# Nanobody substitutions against RuvC

The target was the crossover junction endodeoxyribonuclease RuvC from Mycobacteriaceae.

Target sequence: MIVVGIDPSLTSTGVAVIKDGRLVHHNHHGRPGKNGASYQSRSRRIRRLAADVVNDVGRWKPDLAAIEQHPYAVGHQGNEFDRAGLWHGIFGQLDWLGIPTVVVHPSTHKVWLTGKGNSKKAEVVAAVQAMYPGQTITCDDEADAIGHALIGAFHLGEPMPFDVKPRHTTGLEKVQWPATA

Starting nanobody, numbered sequentially along the chain: EVQLVESGGGVVQPGGSLRLSCAASGFALSKASVYWYRQAAGIERELIASIGIYGRINYVDSVKGRFTISRDNSENTMYLQMNSLRAEDTGLYYCTALHFRPGGVITYSNKTYWGQGTLVTVSS

Here is the predicted structure of the unmutated complex.
């Protein structure tokens, strides 16, 4: 089966594709922004970036997508409006294409990949690199996307590139499946 | 009340066979991804076999070709047929399920259920 993982970011959205338990694609997509940009310019950036991501992963005709949950903050963050727009832009296009999409809590992929809930980014990248020694995986956004894809693949019964222990699985209860019609 | 109950463990000679059962109550196994883990003495439990939510089956290399996972939805029970048993297969065998809870809310939480384990001893 084909599973994609997506780690949304305006400047570096990570993507990964797992086919029949093999990592066959990983990449990142971003578009530069400008301080004080118009609503039209910001909207075009978001729309084009969402299209870049969905075009890159959608051509694989995936059976499942796994996207990281958009963080919600109390108070104000700079480009929070645009980040939320990107998230819904990607999710909405996946849904329009009929691709089942699970939402992964930000901590779930860390526990999954390392067995530890408090892992640092460097530990996550190192774990993913060890799983795929024939590939160069140095981008933490791509490593996170690979983690999301592997979580999706595990739920589909696909082979894993590591020995799965209960300590890896403690975050899987936070994976959110779409409601069925 | 949700339960998973393993049974069918026992003592068997090398090369022998056993069939483990995992009976579920309180939820439908057809609406879960289901897994077998085993635990040898002094080692963490480790995954050995799975049925995904779309029915795809996977085994780890150490049991591939010898063990068969299956599910009977009418009995709400999953099985592990273990053939060509070896001494290193000795341990506690656990079934688990990730139950996908349906509802009217936007966010579902998966629910993980574990059985208490059944002992398999492979000795001459």
């Amino acid at each position: 089966m084909i599973v994609v993982g997506i780690d949304p970011s305006l400047t570096s959205t990570g993507v990964a594709v797992i086919k029949d338990g093999r990592l066959v694609h990983h990449n990142h997509h971003g578009r530069p922004g400008k301080n004080g940009a118009s609503y039209q310019s910001r909207s075009r950036r978001i729309r084009r970036l969402a299209a870049d991501v969905v075009n890159d992963v959608g051509r694989w005709k995936p059976d499942l997508a796994a996207i990281e949950q958009h963080p919600y903050a109390v108070g104000h963050q700079g480009n929070e409006f645009d980040r939320a727009g990107l998230w819904h832009g990607i999710f909405g296009q996946l849904d329009w294409l009929g691709i089942p999409t699970v939402v992964v809590h930000p901590s779930t992929h860390k526990v999954w990949l390392t067995g530890k809930g408090n892992s640092k980014k460097a530990e996550v990248v190192a774990a993913v690199q060890a799983m795929y020694p024939g590939q160069t995986i140095t981008c933490d956004d791509e490593a996170d996307a690979i983690g999301h894809a592997l979580i999706g693949a595990f739920h589909l019964g696909e082979p894993m590139p590591f020995d799965v222990k209960p300590r890896h699985t403690t975050g899987l209860e936070k994976v959110q499946w779409p409601a069925t019609a | 009340e949700v339960q998973l109950v393993e049974s069918g463990g026992g003592v068997v000679q090398p090369g022998g066979s056993l069939r483990l059962s995992c009976a579920a109550s309180g939820f439908a196994l057809s609406k879960a991804s289901v897994y077998w883990y085993r635990q040898a003495a002094g080692i963490e439990r480790e995954l050995i076999a799975s049925i995904g939510i779309y029915g795809r089956i996977n085994y780890v290399d150490s049991v591939k070709g010898r063990f068969t996972i299956s599910r009977d939805n009418s009995e709400n029970t999953m099985y592990l047929q273990m053939n060509s048993l070896r001494a290193e297969d000795t341990g506690l065998y656990y079934c688990t399920a990730l139950h996908f809870r349906p509802g009217g809310v936007i966010t579902y939480s998966n629910k993980t259920y574990w059985g208490q384990g059944t002992l398999v001893t492979v000795s001459s």

All structures and binding outcomes here were computed rather than measured.

## Candidate 1: S50D/G103L

S50D/G103L ranked far worse than the starting baseline. Binder Ser50 (CDR2) and Gly103 (CDR3) had only grazed target Gly157 and Ala179, respectively. The candidate could not be placed reliably, so contacts could not implicate either substitution.

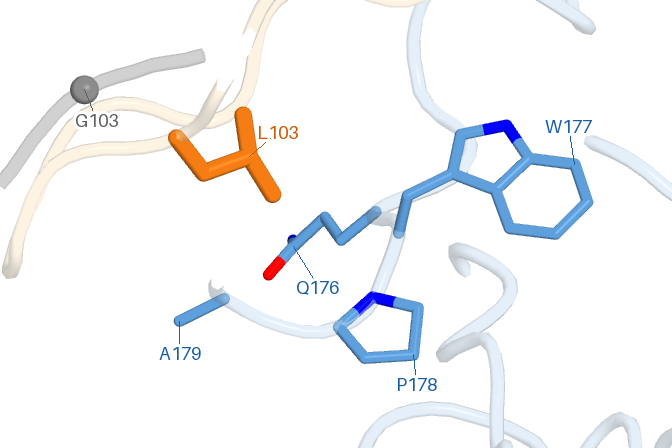
G103L near target Gln176 through Ala179, with the old side chain gray, the new one orange and target residues blue. Each close-up shows one of several predicted models, with close polar atoms joined by dashes; the description keeps to bonds found in a majority of the models.

## Candidate 2: G52Q/N110E

The calculation strongly disfavored G52Q/N110E and gave no dependable pose. Binder Gly52 (CDR2) had lain beside target His155 through Gly157, while Asn110 (CDR3) had hydrogen-bonded to the target backbone at Leu172 and Glu173. Crowding by glutamine or repulsion between glutamates may have contributed.

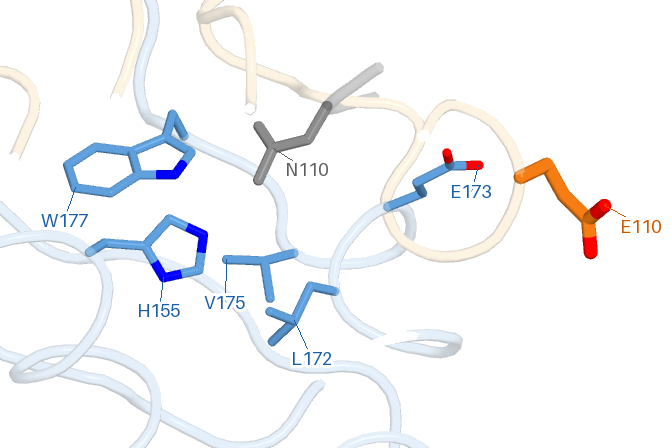
N110E laid onto the earlier pose, near target Leu172, Glu173 and Trp177.

## Candidate 3: I53L/L98D

I53L/L98D was computed to be highly unfavorable, and its placement was uncertain. Binder Ile53 (CDR2) had shared a backbone hydrogen bond with target His155 and touched Trp177. Binder Leu98 (CDR3) had rested against target His155 and Leu172, where burying a charge would plausibly be costly.

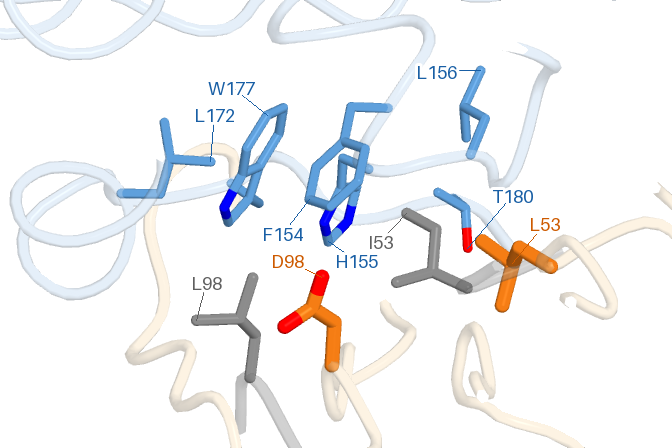
I53L/L98D near target His155, Leu172 and Trp177.

## Candidate 4: S50L/G103I

S50L/G103I ranked better and became the baseline. Binder Leu50 packed against target Gly157, which serine had only brushed, while Ile103 found no lasting partner.

Elsewhere, binder Glu46 gained a salt bridge to target Lys165, Tyr54 reached target Thr180, and Asn58 hydrogen-bonded to the target's Gly157 backbone. These gains may have outweighed the loss of Ile53's backbone bond to target His155.

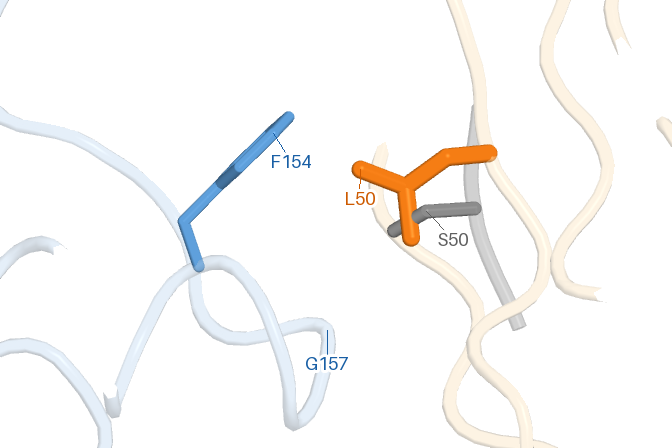
S50L beside target Phe154 and Gly157.

## Candidate 5: Y108E

Y108E was strongly disfavored. Binder Tyr108 (CDR3) had leaned on target Ala179, whereas glutamate held no steady contact. Binder Ile53 and Tyr54 gained contacts with target Trp177, but packing on target Thr170 and Thr180 was lost. A shorter, acidic side chain apparently covered this loop poorly.

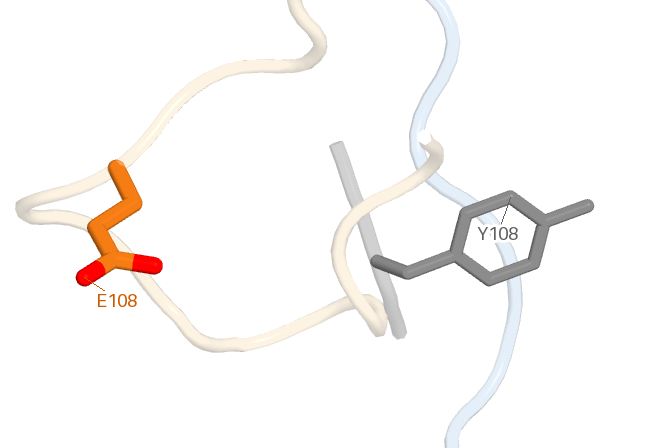
Y108E with the old binder laid onto the new pose and no target residue close enough to draw.

## Candidate 6: N110A

The calculation favored N110A, which was carried forward. In the baseline, binder Asn110 had packed against target Glu173 without its original hydrogen bonds. Alanine lightly touched target Leu172, Glu173 and Trp177, and binder Thr107 gained contact with target Gln176. Removing an amide that no longer bonded to the target may have helped CDR3 settle.

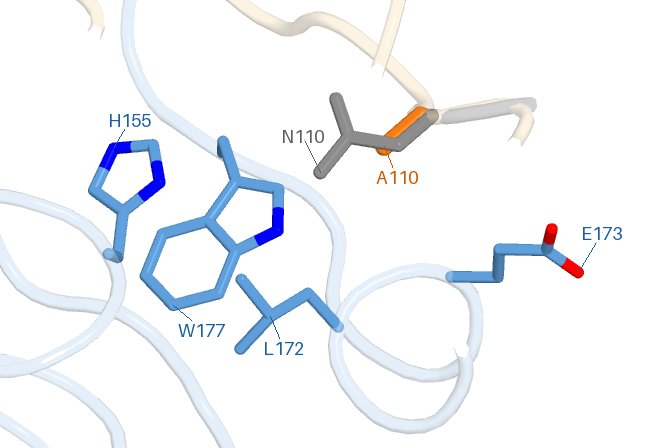
N110A among target His155, Leu172, Glu173 and Trp177.

## Candidate 7: R56L/T107K

R56L/T107K ranked worse. Binder Leu56 (CDR2) lay along target Leu156 through Glu158 but could not reproduce arginine's salt bridge to Glu158. In CDR3, Lys107 gave up threonine's contact with target Gln176. Either loss could have mattered.

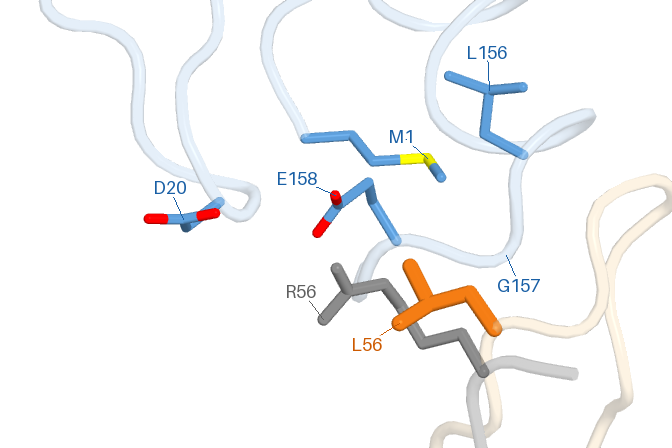
R56L near target Met1, Leu156, Gly157 and Glu158.

## Candidate 8: S33L

S33L was computed to be very unfavorable. Binder Ser33 (CDR1) had scarcely reached target His155. Leucine packed against it, and binder Ile53 also gained contacts there. The added contacts did not explain the result.

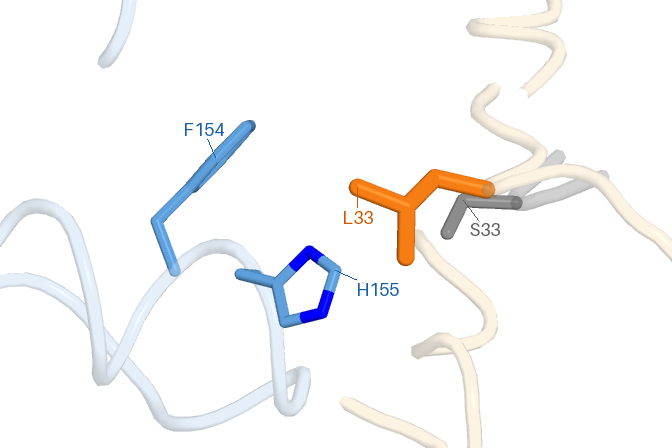
S33L beside target Phe154 and His155.

## Candidate 9: L98P

With L98P, the design ranked far worse. Binder Leu98 had contacted target Leu172, whereas proline met target Glu173 in a different overall pose. Proline shortens the hydrophobic reach and constrains the backbone, either of which could have disturbed the base of CDR3.

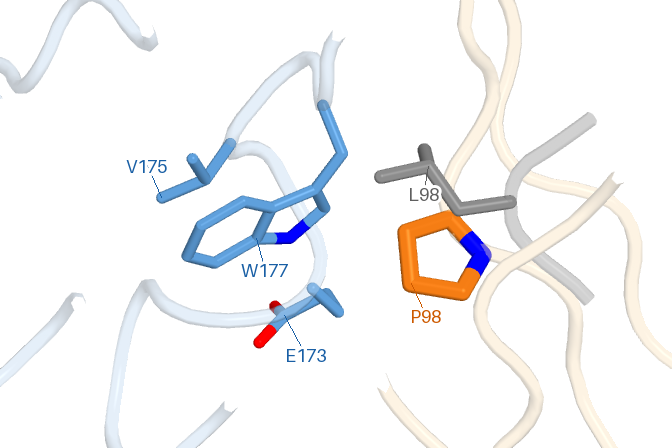
L98P with the old binder laid onto the new pose, near target Glu173, Val175 and Trp177.

## Candidate 10: G52S/I106D

G52S/I106D was computed to be favorable and became the baseline. Binder Ser52 hydrogen-bonded to the backbone of target Leu156, where glycine had only skimmed the neighboring Gly157. Asp106 (CDR3) kept isoleucine's backbone bond to target Ala179. Nearby, binder Tyr54 gained packing on target His155, and Arg56 shifted its packing from target Glu158 to Met1. The serine bond was a plausible cause, although neither substitution was tested alone.

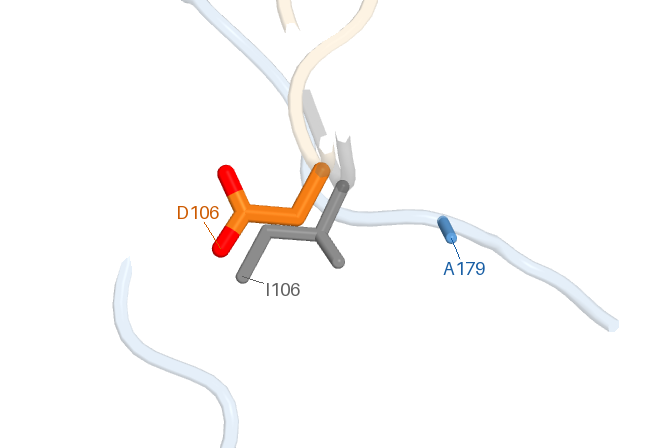
I106D beside target Ala179.

## Candidate 11: L98D/K111N

L98D/K111N was heavily disfavored, with no trustworthy pose. Binder Leu98 had packed against target Thr169 and Leu172, while Lys111 (CDR3) had hardly touched target Glu173. Together with the earlier Leu98 replacements, this made aspartate the likelier cause.

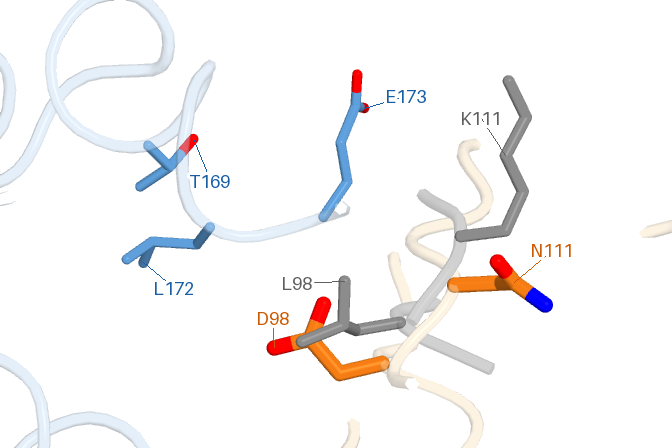
L98D/K111N near target Thr169, Leu172 and Glu173.

## Candidate 12: R56A/Y108R

R56A/Y108R ranked about level with the baseline and was not kept. Binder Ala56 touched target Gly157, giving up arginine's contact with Met1 and salt bridge to Glu158. Binder Arg108 preserved tyrosine's backbone bond to target Trp177 and packing on Ala179. Neither that salt bridge nor a ring at position 108 seemed essential, though opposing effects could have canceled.

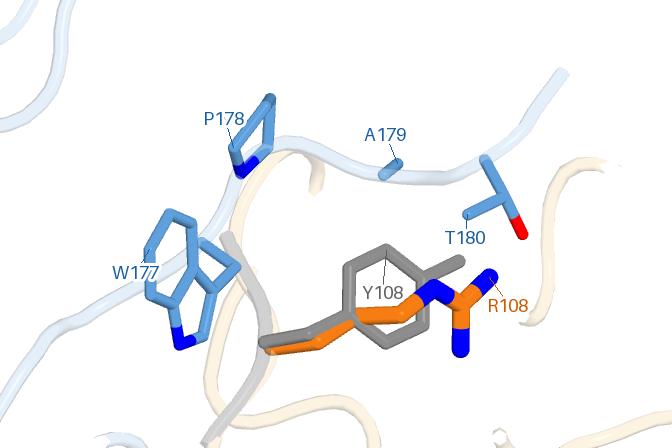
Y108R alongside target Trp177 through Thr180.

## Candidate 13: S52G/F100L

The calculation disfavored S52G/F100L. Restoring binder Gly52 removed the hydrogen bond to target Leu156. In CDR3, Leu100 still touched target Trp177 but lost phenylalanine's contact with His155. The two effects could not be separated.

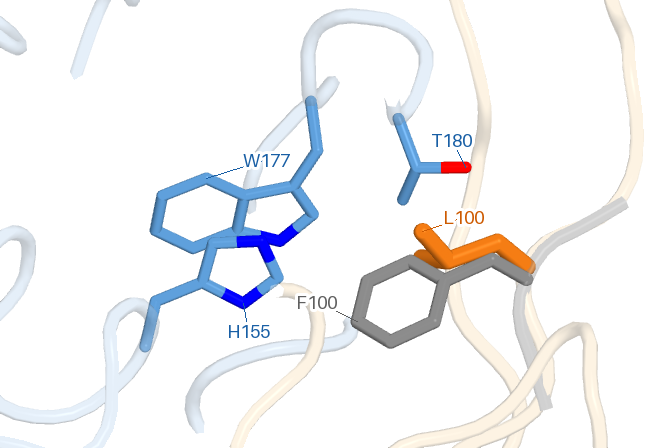
F100L near target His155, Trp177 and Thr180.

## Candidate 14: A110S

A110S left the ranking essentially unchanged, and alanine stayed. Both binder residues made only glancing contact with target Leu172, Glu173 and Trp177, suggesting that small size mattered more here than the absence of a polar group.

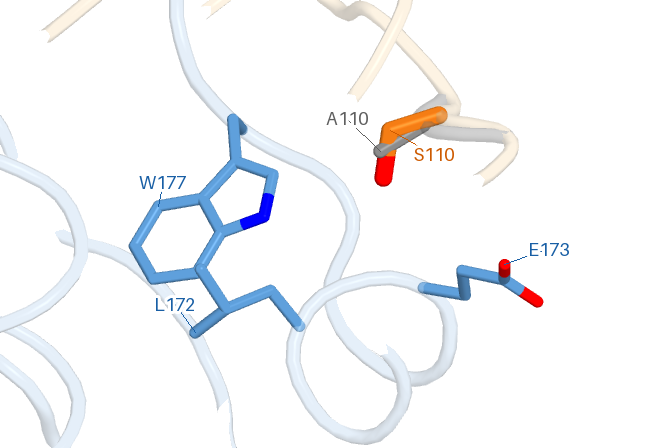
A110S near target Leu172, Glu173 and Trp177.

## Candidate 15: L50S

L50S was computed to be roughly neutral, so leucine remained. Binder Ser50 lost the contact with target Gly157, while Asn58 gained one with target Pro159. Leucine thus appeared dispensable in this background. That hinted at a role for G103I in candidate 4, although the baseline had changed since.

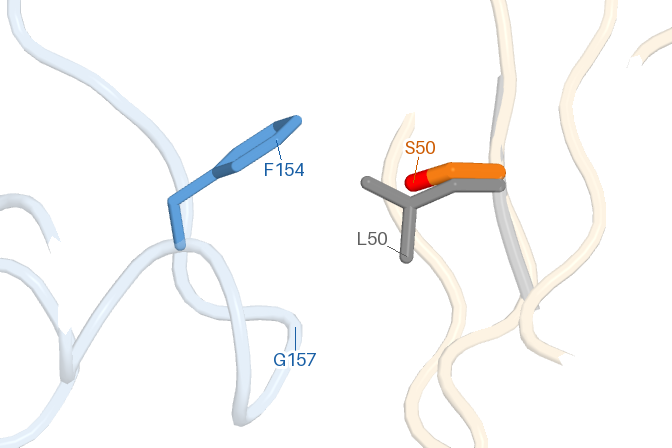
L50S beside target Phe154 and Gly157.

## Candidate 16: S52E/Y108K

S52E/Y108K ranked far worse and yielded no reliable complex. Binder Ser52 and Tyr108 had hydrogen-bonded to the target backbone at Leu156 and Trp177, respectively. Arginine had seemed tolerable at 108, and the Gln52 candidate had also fared badly, so crowding at 52 was the more plausible explanation.

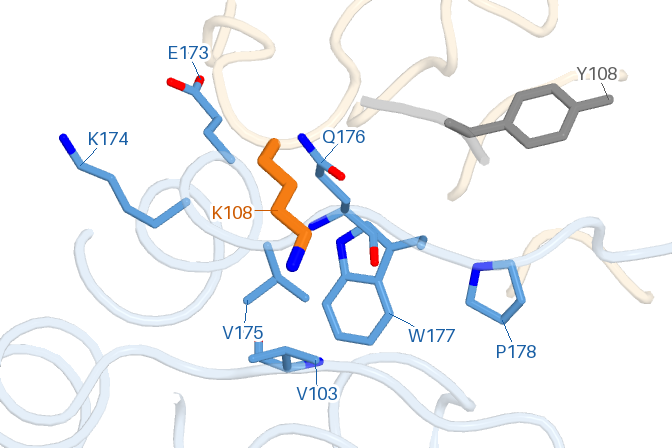
Y108K laid onto the earlier pose, near target Gln176, Trp177 and Pro178.

## Candidate 17: D106E/K111I

The calculation neither favored nor disfavored D106E/K111I, and the baseline stood. Binder Glu106 retained the backbone bond to target Ala179, and Ile111, like lysine, only brushed target Glu173. Neither contact appeared to depend much on the side chain.

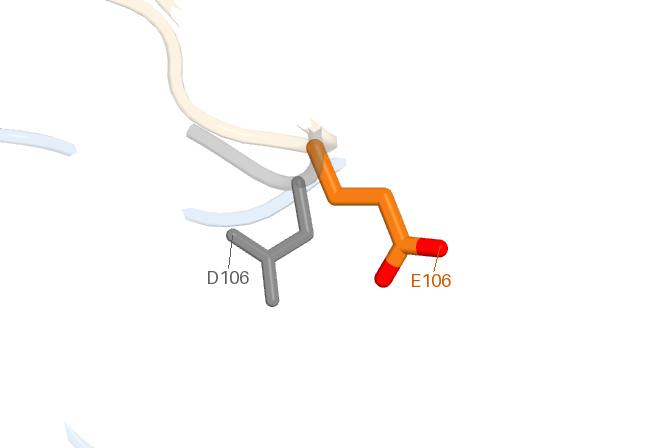
D106E, with no target residue close enough to draw.

## The final design and what the predictions favor

The best design was candidate 10, which carried S50L/G52S/G103I/I106D/N110A and ranked far better than the start, with a confidently predicted interface.

Final sequence: EVQLVESGGGVVQPGGSLRLSCAASGFALSKASVYWYRQAAGIERELIALISIYGRINYVDSVKGRFTISRDNSENTMYLQMNSLRAEDTGLYYCTALHFRPIGVDTYSAKTYWGQGTLVTVSS

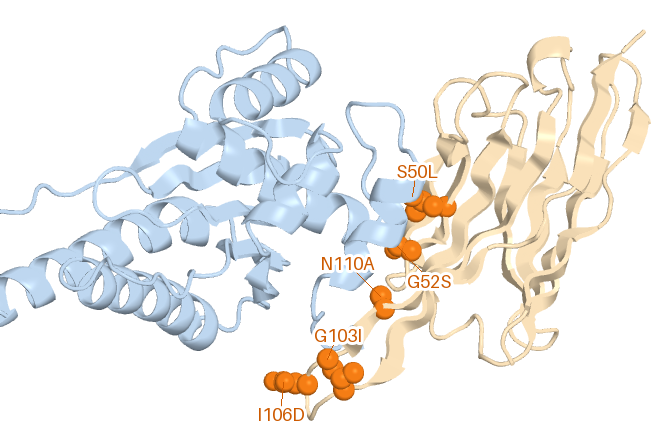
The whole final complex, with the target pale blue, the binder pale orange and side chains that differ from the start as orange spheres.

In the model, binder Tyr35, Tyr37, Glu44 through Leu47 and Trp114 covered target Phe154, Asp163 through Pro166 and Thr169, while binder Thr112 hydrogen-bonded to target Glu173. Binder Tyr54 and Asn58 bonded to target His155 and Gly157. These positions were never varied, so their preferences remained untested.

In CDR3, the predictions favored a hydrophobic Leu98 against target Thr169 and Leu172, a small residue at 110, and a side chain at 108 able to cover target Ala179. Paired substitutions gave less direct support for Phe100 spanning target His155 and Trp177, Ile103 beside target Gln176, and a small hydrogen-bonding Ser52 at target Leu156. Binder positions 50, 56, 106 and 111 allowed some variation.

The predictions disfavored leucine at binder position 33, proline at 98 and glutamate at 108. On the evidence of pairs alone, they also argued against aspartate at 98 and long polar side chains at 52.